# An antibody Fv against a YwqK family antitoxin

The target is a toxin-antitoxin system YwqK family antitoxin from Burkholderiales, possibly a single domain of it.

Target sequence: MNGKRHREDGPAVEWADGKNKEWYLNGKRHREDGPAVEWSDGTKSWYLNGQLHREDGPAIEGADGSKSWYLNGKLHCEDGPAIECADGTKVWYLNGQELF

Starting Fv, numbered sequentially along its heavy (H:) and light (L:) chains: VH: DVQLQESGPSLVKPSQTLSLTCSVTGDSITSDAWSWIRKFPGNRLEYMGYVASDGDTEYNPSLKSRISITRDTSKNQYYLDLNSVTTEDTATYYCANGTLDYWGQGTLVTVSA VL: DIVLTQSPATLSVTPGNSVSLSCRASQSLFGYLHWYQQKSHESPRLLIKYADTLESGIPSRFRGRGRGTRFRLSINSVETEDFGMYFCQQDLNQPYTFGGGTKLEIK

All structures and effects on binding described here are computed, not measured.

## Light-chain loops and the heavy-chain flank

Step 1 combines L:Y50S and L:L92Y. L:Tyr50 hydrogen-bonds to target Glu22 and Arg29 and rests on Trp39, while L:Leu92 lies against target Leu52 and Ile60, its backbone bonded to Tyr47. The pair is predicted to strongly disfavor binding, and the starting design remains the running best. The variant cannot be placed reliably on the target, so neither its contacts nor the responsible substitution can be identified.

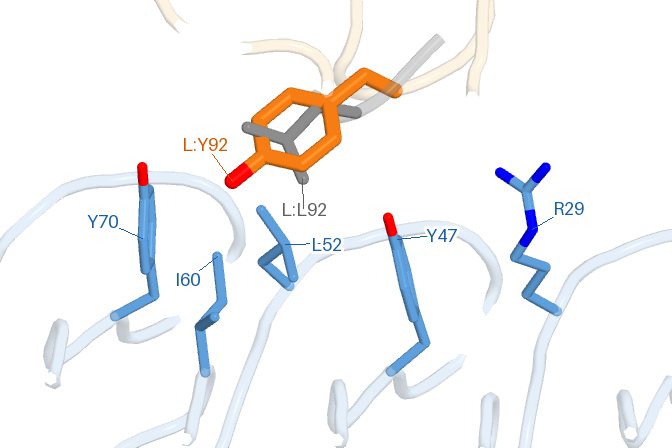
L:L92Y near target Tyr47, Leu52 and Ile60, with the old side chain gray, the new one orange and target residues blue. Dashes in these pictures mark polar contacts in a single prediction; the text goes by what most predictions agree on, which may be fewer bonds.

Step 2 pairs H:Y50H with L:N93Q. H:Tyr50 leans on target Lys28; L:Asn93 contacts target Leu52 and hydrogen-bonds to the Gly73 backbone. Predicted affinity is similar to that of the running best, and neither is kept. The histidine only grazes Lys28, while the longer glutamine bonds to target Tyr70 instead. Lost and gained contacts may roughly cancel.

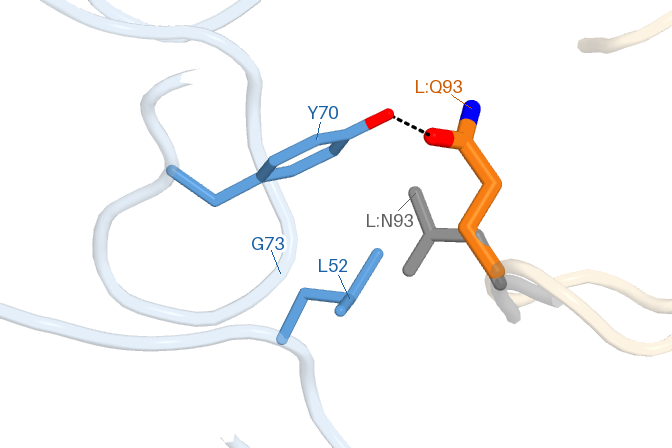
L:N93Q with target Leu52, Tyr70 and Gly73.

Step 3 makes H:T99E, replacing a threonine that sits against target Tyr24. This binder is predicted to grip the target about as well, and the running best is unchanged. The glutamate forms a salt bridge with target Arg5 but gives up Tyr24, apparently an even trade.

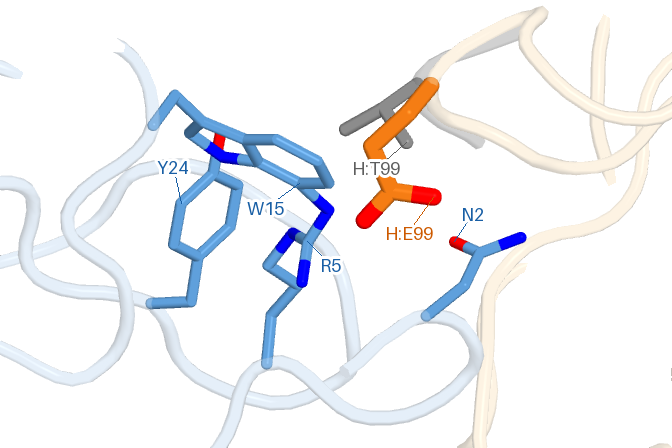
H:T99E with target Arg5, Trp15 and Tyr24.

Step 4 introduces L:Y50L, at the tyrosine that engages target Glu22, Arg29 and Trp39. Binding is expected to weaken, and the substitution is dropped. Leucine contacts target Trp15 and Trp39 but has no hydroxyl for the charged residues, suggesting that hydrophobic contact alone is insufficient here.

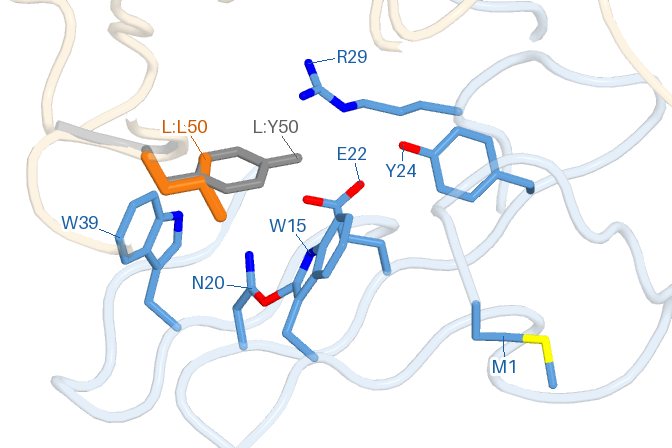
L:Y50L with target Trp15, Glu22, Arg29 and Trp39.

## CDR-H2 and CDR-L1

Step 5 makes H:Y50Q, replacing the ring beside target Lys28. The modelled complex is tighter, and this variant becomes the running best. Glutamine hardly reaches Lys28, but H:Glu58 gains a hydrogen bond to target Gln51. The benefit may be indirect, with a slimmer side chain letting its neighbors settle.

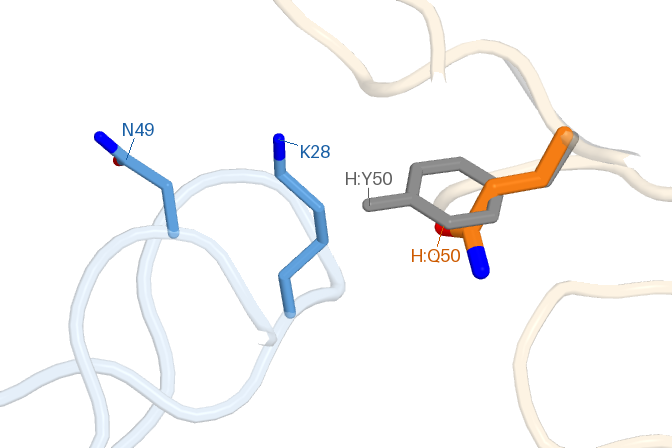
H:Y50Q with target Lys28 and Asn49.

Step 6 combines H:A52G, H:Y102F and L:F30Y. H:Ala52 touches target Lys28, H:Tyr102 has no persistent target contact, and L:Phe30 covers target Thr43, Ile60 and Gly62. The set is predicted to stabilize the complex, and all three are carried forward. L:Tyr30 retains the ring's contacts and adds a hydrogen bond to target Ser66. H:Gly52 only brushes target Asn26 and Lys28, H:Phe102 makes no lasting contact, and H:Ser53 gains a bond to Asn26. The new hydroxyl and a better-seated CDR-H2 are both plausible causes, but neither is isolated.

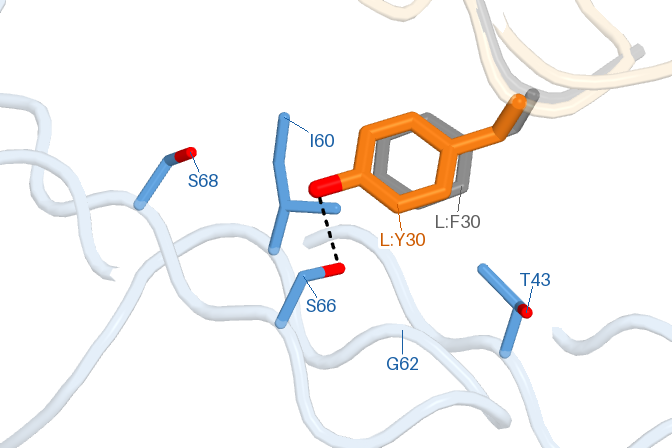
L:F30Y with target Thr43, Ile60, Gly62 and Ser66.

Step 7 pairs H:S53I with L:N93S. H:Ser53 hydrogen-bonds to both the backbone and side chain of target Asn26, and L:Asn93 engages target Leu52 and Gly73. Together they strongly disfavor binding in the prediction and are discarded. Isoleucine lies against target Asn26 and Gly27 without hydrogen bonds, and the short serine no longer bonds to Gly73. H:Ala33 and H:Thr99 also lose target Gly27 and Tyr24, respectively, suggesting that the heavy chain shifts.

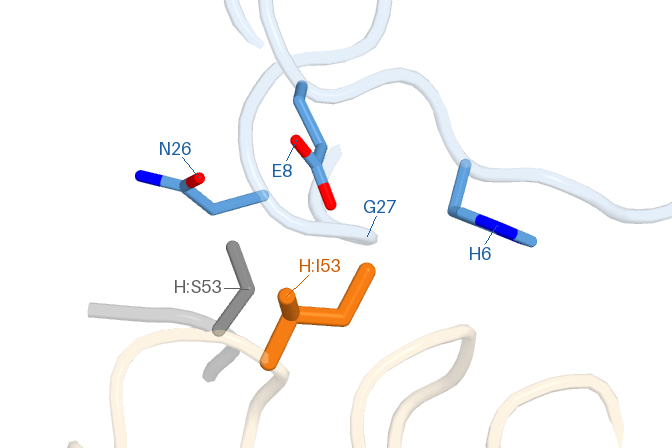
H:S53I with target Asn26 and Gly27.

Step 8 combines H:D32N, L:Y30W and L:N93Q. H:Asp32 forms a salt bridge with target Arg5, L:Tyr30 covers the Ile60 patch and bonds to Ser66, and L:Asn93 meets Leu52 and Gly73. Predicted affinity is far lower, and none is kept. The neutral asparagine loses Arg5, tryptophan retains only Ile60, and glutamine again bonds to Tyr70. Among other shifts, H:Asp56 loses its salt bridge to target Lys28. Since L:N93Q belonged to a neutral pair in step 2, the lost charge and bulkier ring are the likelier causes.

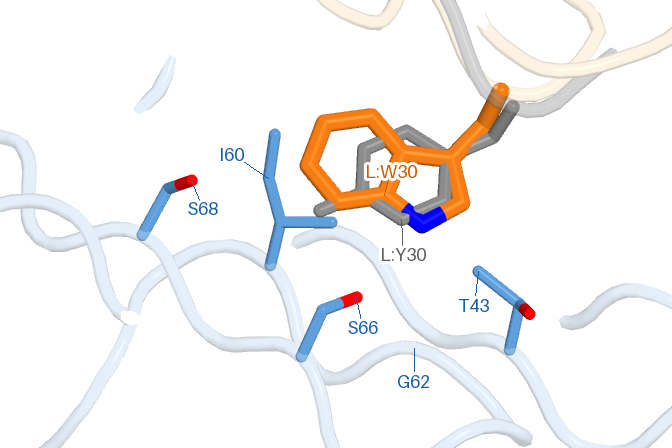
L:Y30W with target Thr43, Ile60, Gly62 and Ser66.

Step 9 makes H:D54G, at an aspartate resting against target Asn26. The binder is predicted to hold the target less well, so the aspartate stays. Glycine scarcely contacts Asn26, and its flexibility may also loosen the loop.

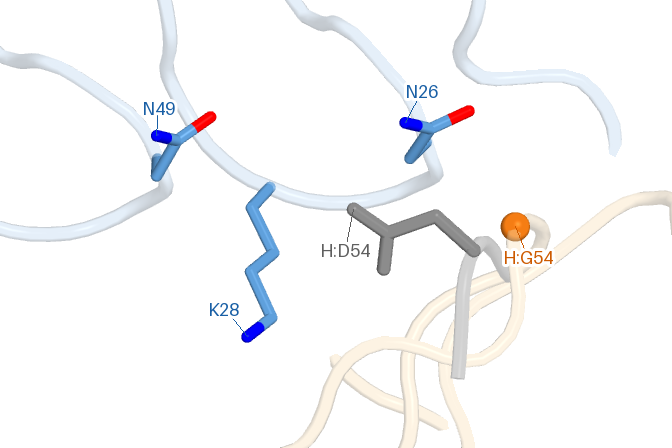
H:D54G with target Asn26, Lys28 and Asn49.

Step 10 pairs H:E58D with L:L33V. H:Glu58 hydrogen-bonds to target Gln51, whereas L:Leu33 has no stable target contact. Adding both is expected to tighten binding, and they enter the running best. The shorter acid forms a salt bridge with target Lys28. H:Asp56 gains a backbone bond to that lysine and L:Gln94 bonds to the target Gly50 backbone, although H:Ser53 loses a bond to the Asn26 backbone. The salt bridge is a plausible cause, but L:Val33, still without target contact, could act by adjusting its loop.

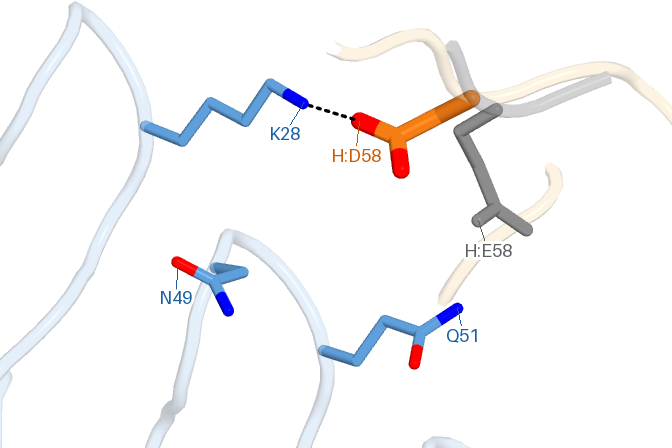
H:E58D with target Lys28, Asn49 and Gln51.

## Contacts across the target's strands and adjoining loops

Step 11 combines H:A33N and L:Y32F. H:Ala33 sits against target Gly27; L:Tyr32 lies on target Arg29, Val37 and Trp39 and hydrogen-bonds to Trp39 and Ser45. The modelled complex is much looser, and both are dropped. Phenylalanine preserves the packing but not the hydrogen bonds. Asparagine bonds to the Gly27 backbone, yet H:Ser53 and H:Asp56 lose bonds to target Asn26 and Lys28. The missing hydroxyl, crowding of CDR-H2, or both could be responsible.

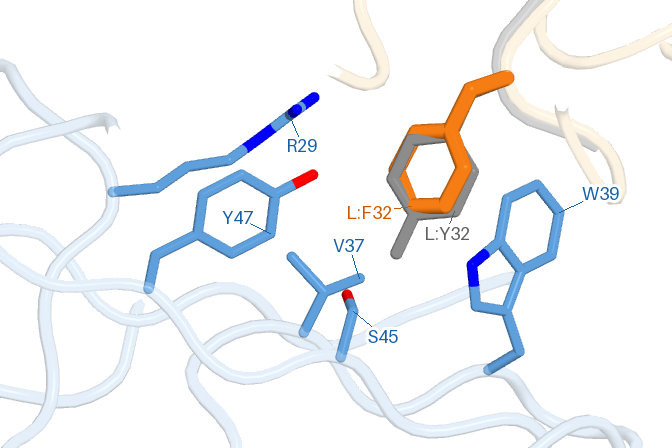
L:Y32F with target Arg29, Val37, Trp39 and Ser45.

Step 12 makes L:L92E, replacing the leucine against target Leu52 and Ile60. It is predicted to destabilize the complex severely and is not retained. The backbone bond to target Tyr47 survives, but the hydrophobic contacts vanish, and L:Tyr32, H:Asp56 and H:Thr99 lose contacts too. A carboxylate is probably costly to bury against this nonpolar patch.

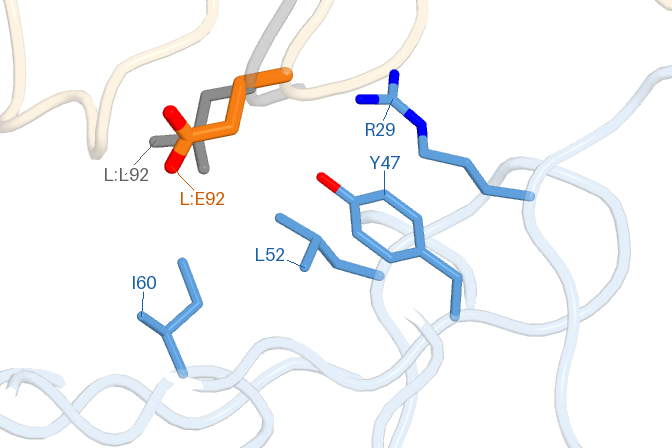
L:L92E with target Tyr47, Leu52 and Ile60.

Step 13 pairs L:T53S with L:N93G. L:Thr53 touches target Trp15, and L:Asn93 engages target Leu52 and Gly73. The pair is predicted to disfavor binding, leaving the running best in place. Serine loses Trp15, glycine loses the Gly73 bond and most contact with Leu52, and L:Tyr50 slips off target Asn20. Both substitutions trim side chains that touch the target, so either may contribute.

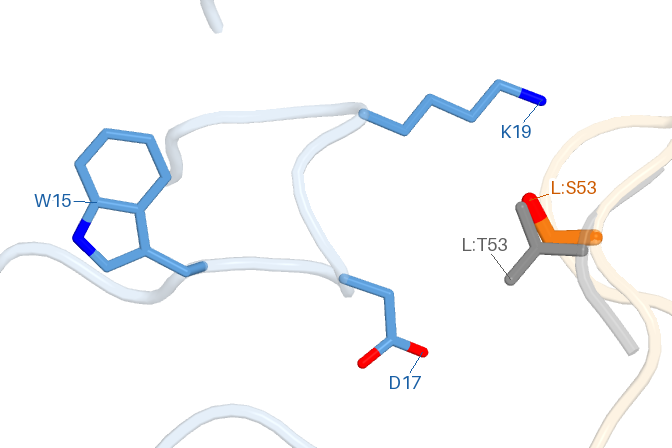
L:T53S with target Trp15, Asp17 and Lys19.

Step 14 combines H:T99G and L:Y30M. H:Thr99 now hydrogen-bonds to target Arg5 as well as contacting Tyr24, and L:Tyr30 spans target Thr43, Ile60, Gly62 and Ser66. Computed affinity falls far below that of the running best, and neither is kept. Glycine makes only faint contact with Arg5, and methionine keeps only Ile60. Lost coverage on both chains probably explains the decline.

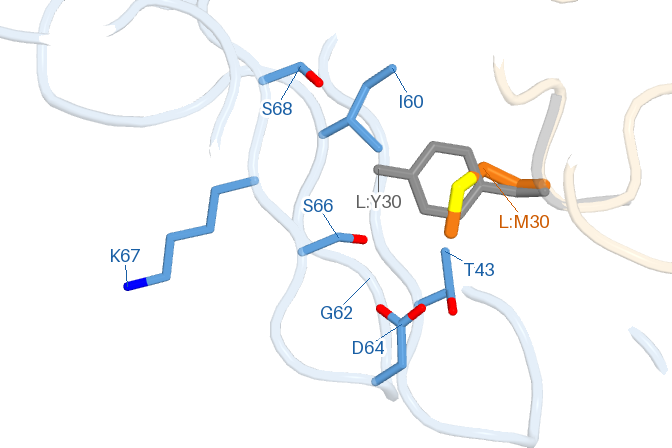
L:Y30M with target Thr43, Ile60, Gly62 and Ser66.

Step 15 combines H:Q50Y, H:S53T and L:Y30W. H:Gln50 lies just at the edge of target Lys28, H:Ser53 bonds to target Asn26, and L:Tyr30 covers the Ile60 patch and bonds to Ser66. This binder is predicted to grip far more weakly and is discarded. The restored tyrosine contacts Lys28, while H:Asp56 and H:Asp58 lose their bonds to it. Threonine keeps the backbone pairing with Asn26 but not the side-chain bond. Tryptophan bonds to Ser66 and touches Ile60 and Ser68, leaving Thr43 and Gly62. All three are larger and may fit poorly, though their effects cannot be separated.

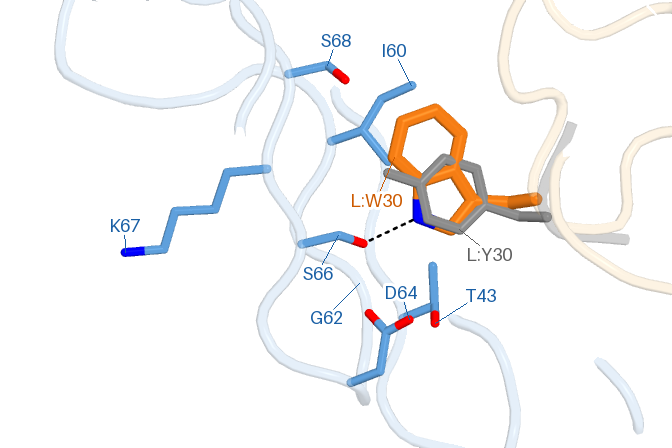
L:Y30W with target Thr43, Ile60, Ser66 and Ser68.

Step 16 makes L:L92Y alone, at the leucine facing target Leu52 and Ile60. Binding is expected to weaken, so leucine stays. Tyrosine preserves the local contacts and adds packing and a hydrogen bond with target Tyr70, which does not explain the decline. Elsewhere, L:Tyr50 loses target Asn20 and L:Gln94 loses target Gly50, hinting that the ring displaces the light chain.

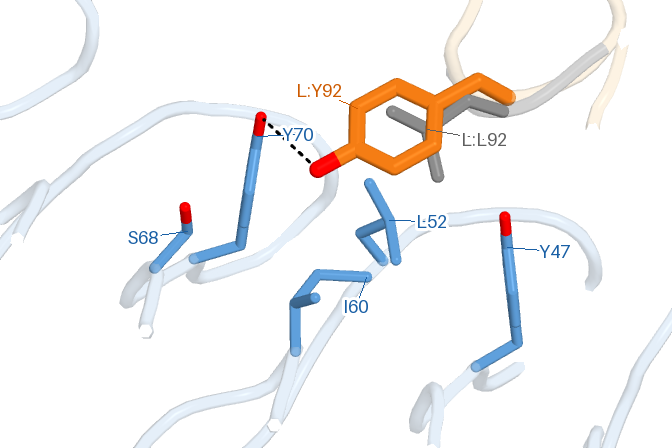
L:L92Y with target Tyr47, Leu52, Ile60 and Tyr70.

Step 17 applies L:Y50L to the current running best. Here L:Tyr50 contacts target Trp15, Lys19, Asn20, Glu22 and Trp39, with hydrogen bonds to Glu22, Arg29 and, through its backbone, Lys19. The modelled complex is much looser, and the substitution is dropped. Leucine again contacts only the tryptophans. The penalty is more marked than in step 4, perhaps because the tyrosine is now more extensively engaged.

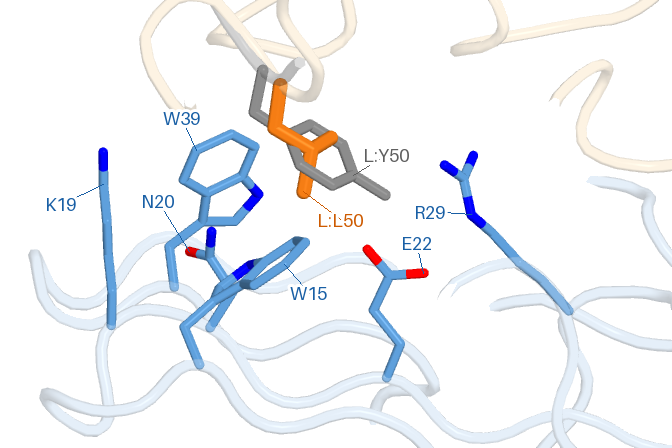
L:Y50L with target Trp15, Lys19, Glu22, Arg29 and Trp39.

## The overall best design and the target's preferences

The overall best comes from step 10 and carries H:Y50Q, H:A52G, H:E58D, H:Y102F, L:F30Y and L:L33V. It is predicted to bind far better than the starting design, with a confidently modelled interface.

Its sequence: VH: DVQLQESGPSLVKPSQTLSLTCSVTGDSITSDAWSWIRKFPGNRLEYMGQVGSDGDTDYNPSLKSRISITRDTSKNQYYLDLNSVTTEDTATYYCANGTLDFWGQGTLVTVSA VL: DIVLTQSPATLSVTPGNSVSLSCRASQSLYGYVHWYQQKSHESPRLLIKYADTLESGIPSRFRGRGRGTRFRLSINSVETEDFGMYFCQQDLNQPYTFGGGTKLEIK

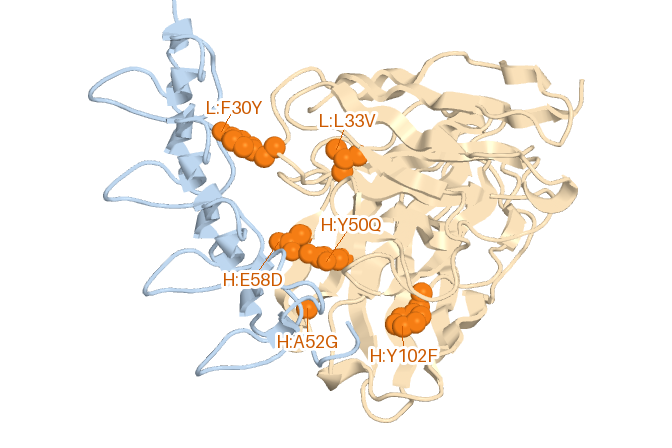
The whole final complex, with the target pale blue, the binder pale orange and side chains that differ from the start as orange spheres.

On the light chain, the predictions favor tyrosines that both pack and hydrogen-bond to the target's strands: L:Tyr50 at Glu22, Arg29 and Trp39, L:Tyr32 at Trp39 and Ser45, and L:Tyr30 at Ile60 and Ser66. Only L:Tyr50 is varied alone, so its support is firmest. Target Leu52 and Ile60 favor a medium-sized aliphatic partner, L:Leu92, over a charge or a large ring. Salt bridges from L:Asp91, L:Asp52 and L:Arg67 to target Arg29, Lys19 and Asp41, respectively, are present but untested.

On the heavy chain, the predictions favor compact polar residues, H:Ser53 and H:Asp54, at target Asn26. Near target Lys28 they favor glutamine over tyrosine at H:50 and, less certainly, aspartate at H:58. Near target Arg5, H:99 accepts threonine or glutamate.

The modelled results argue against removing the tyrosine hydroxyls, adding bulk at H:53, L:30 or L:92, and trimming H:Asp54, H:Thr99 or L:Asn93 to glycine, although several of these changes appear only in combination. A new local hydrogen bond is no assurance of better predicted binding when contacts elsewhere are lost.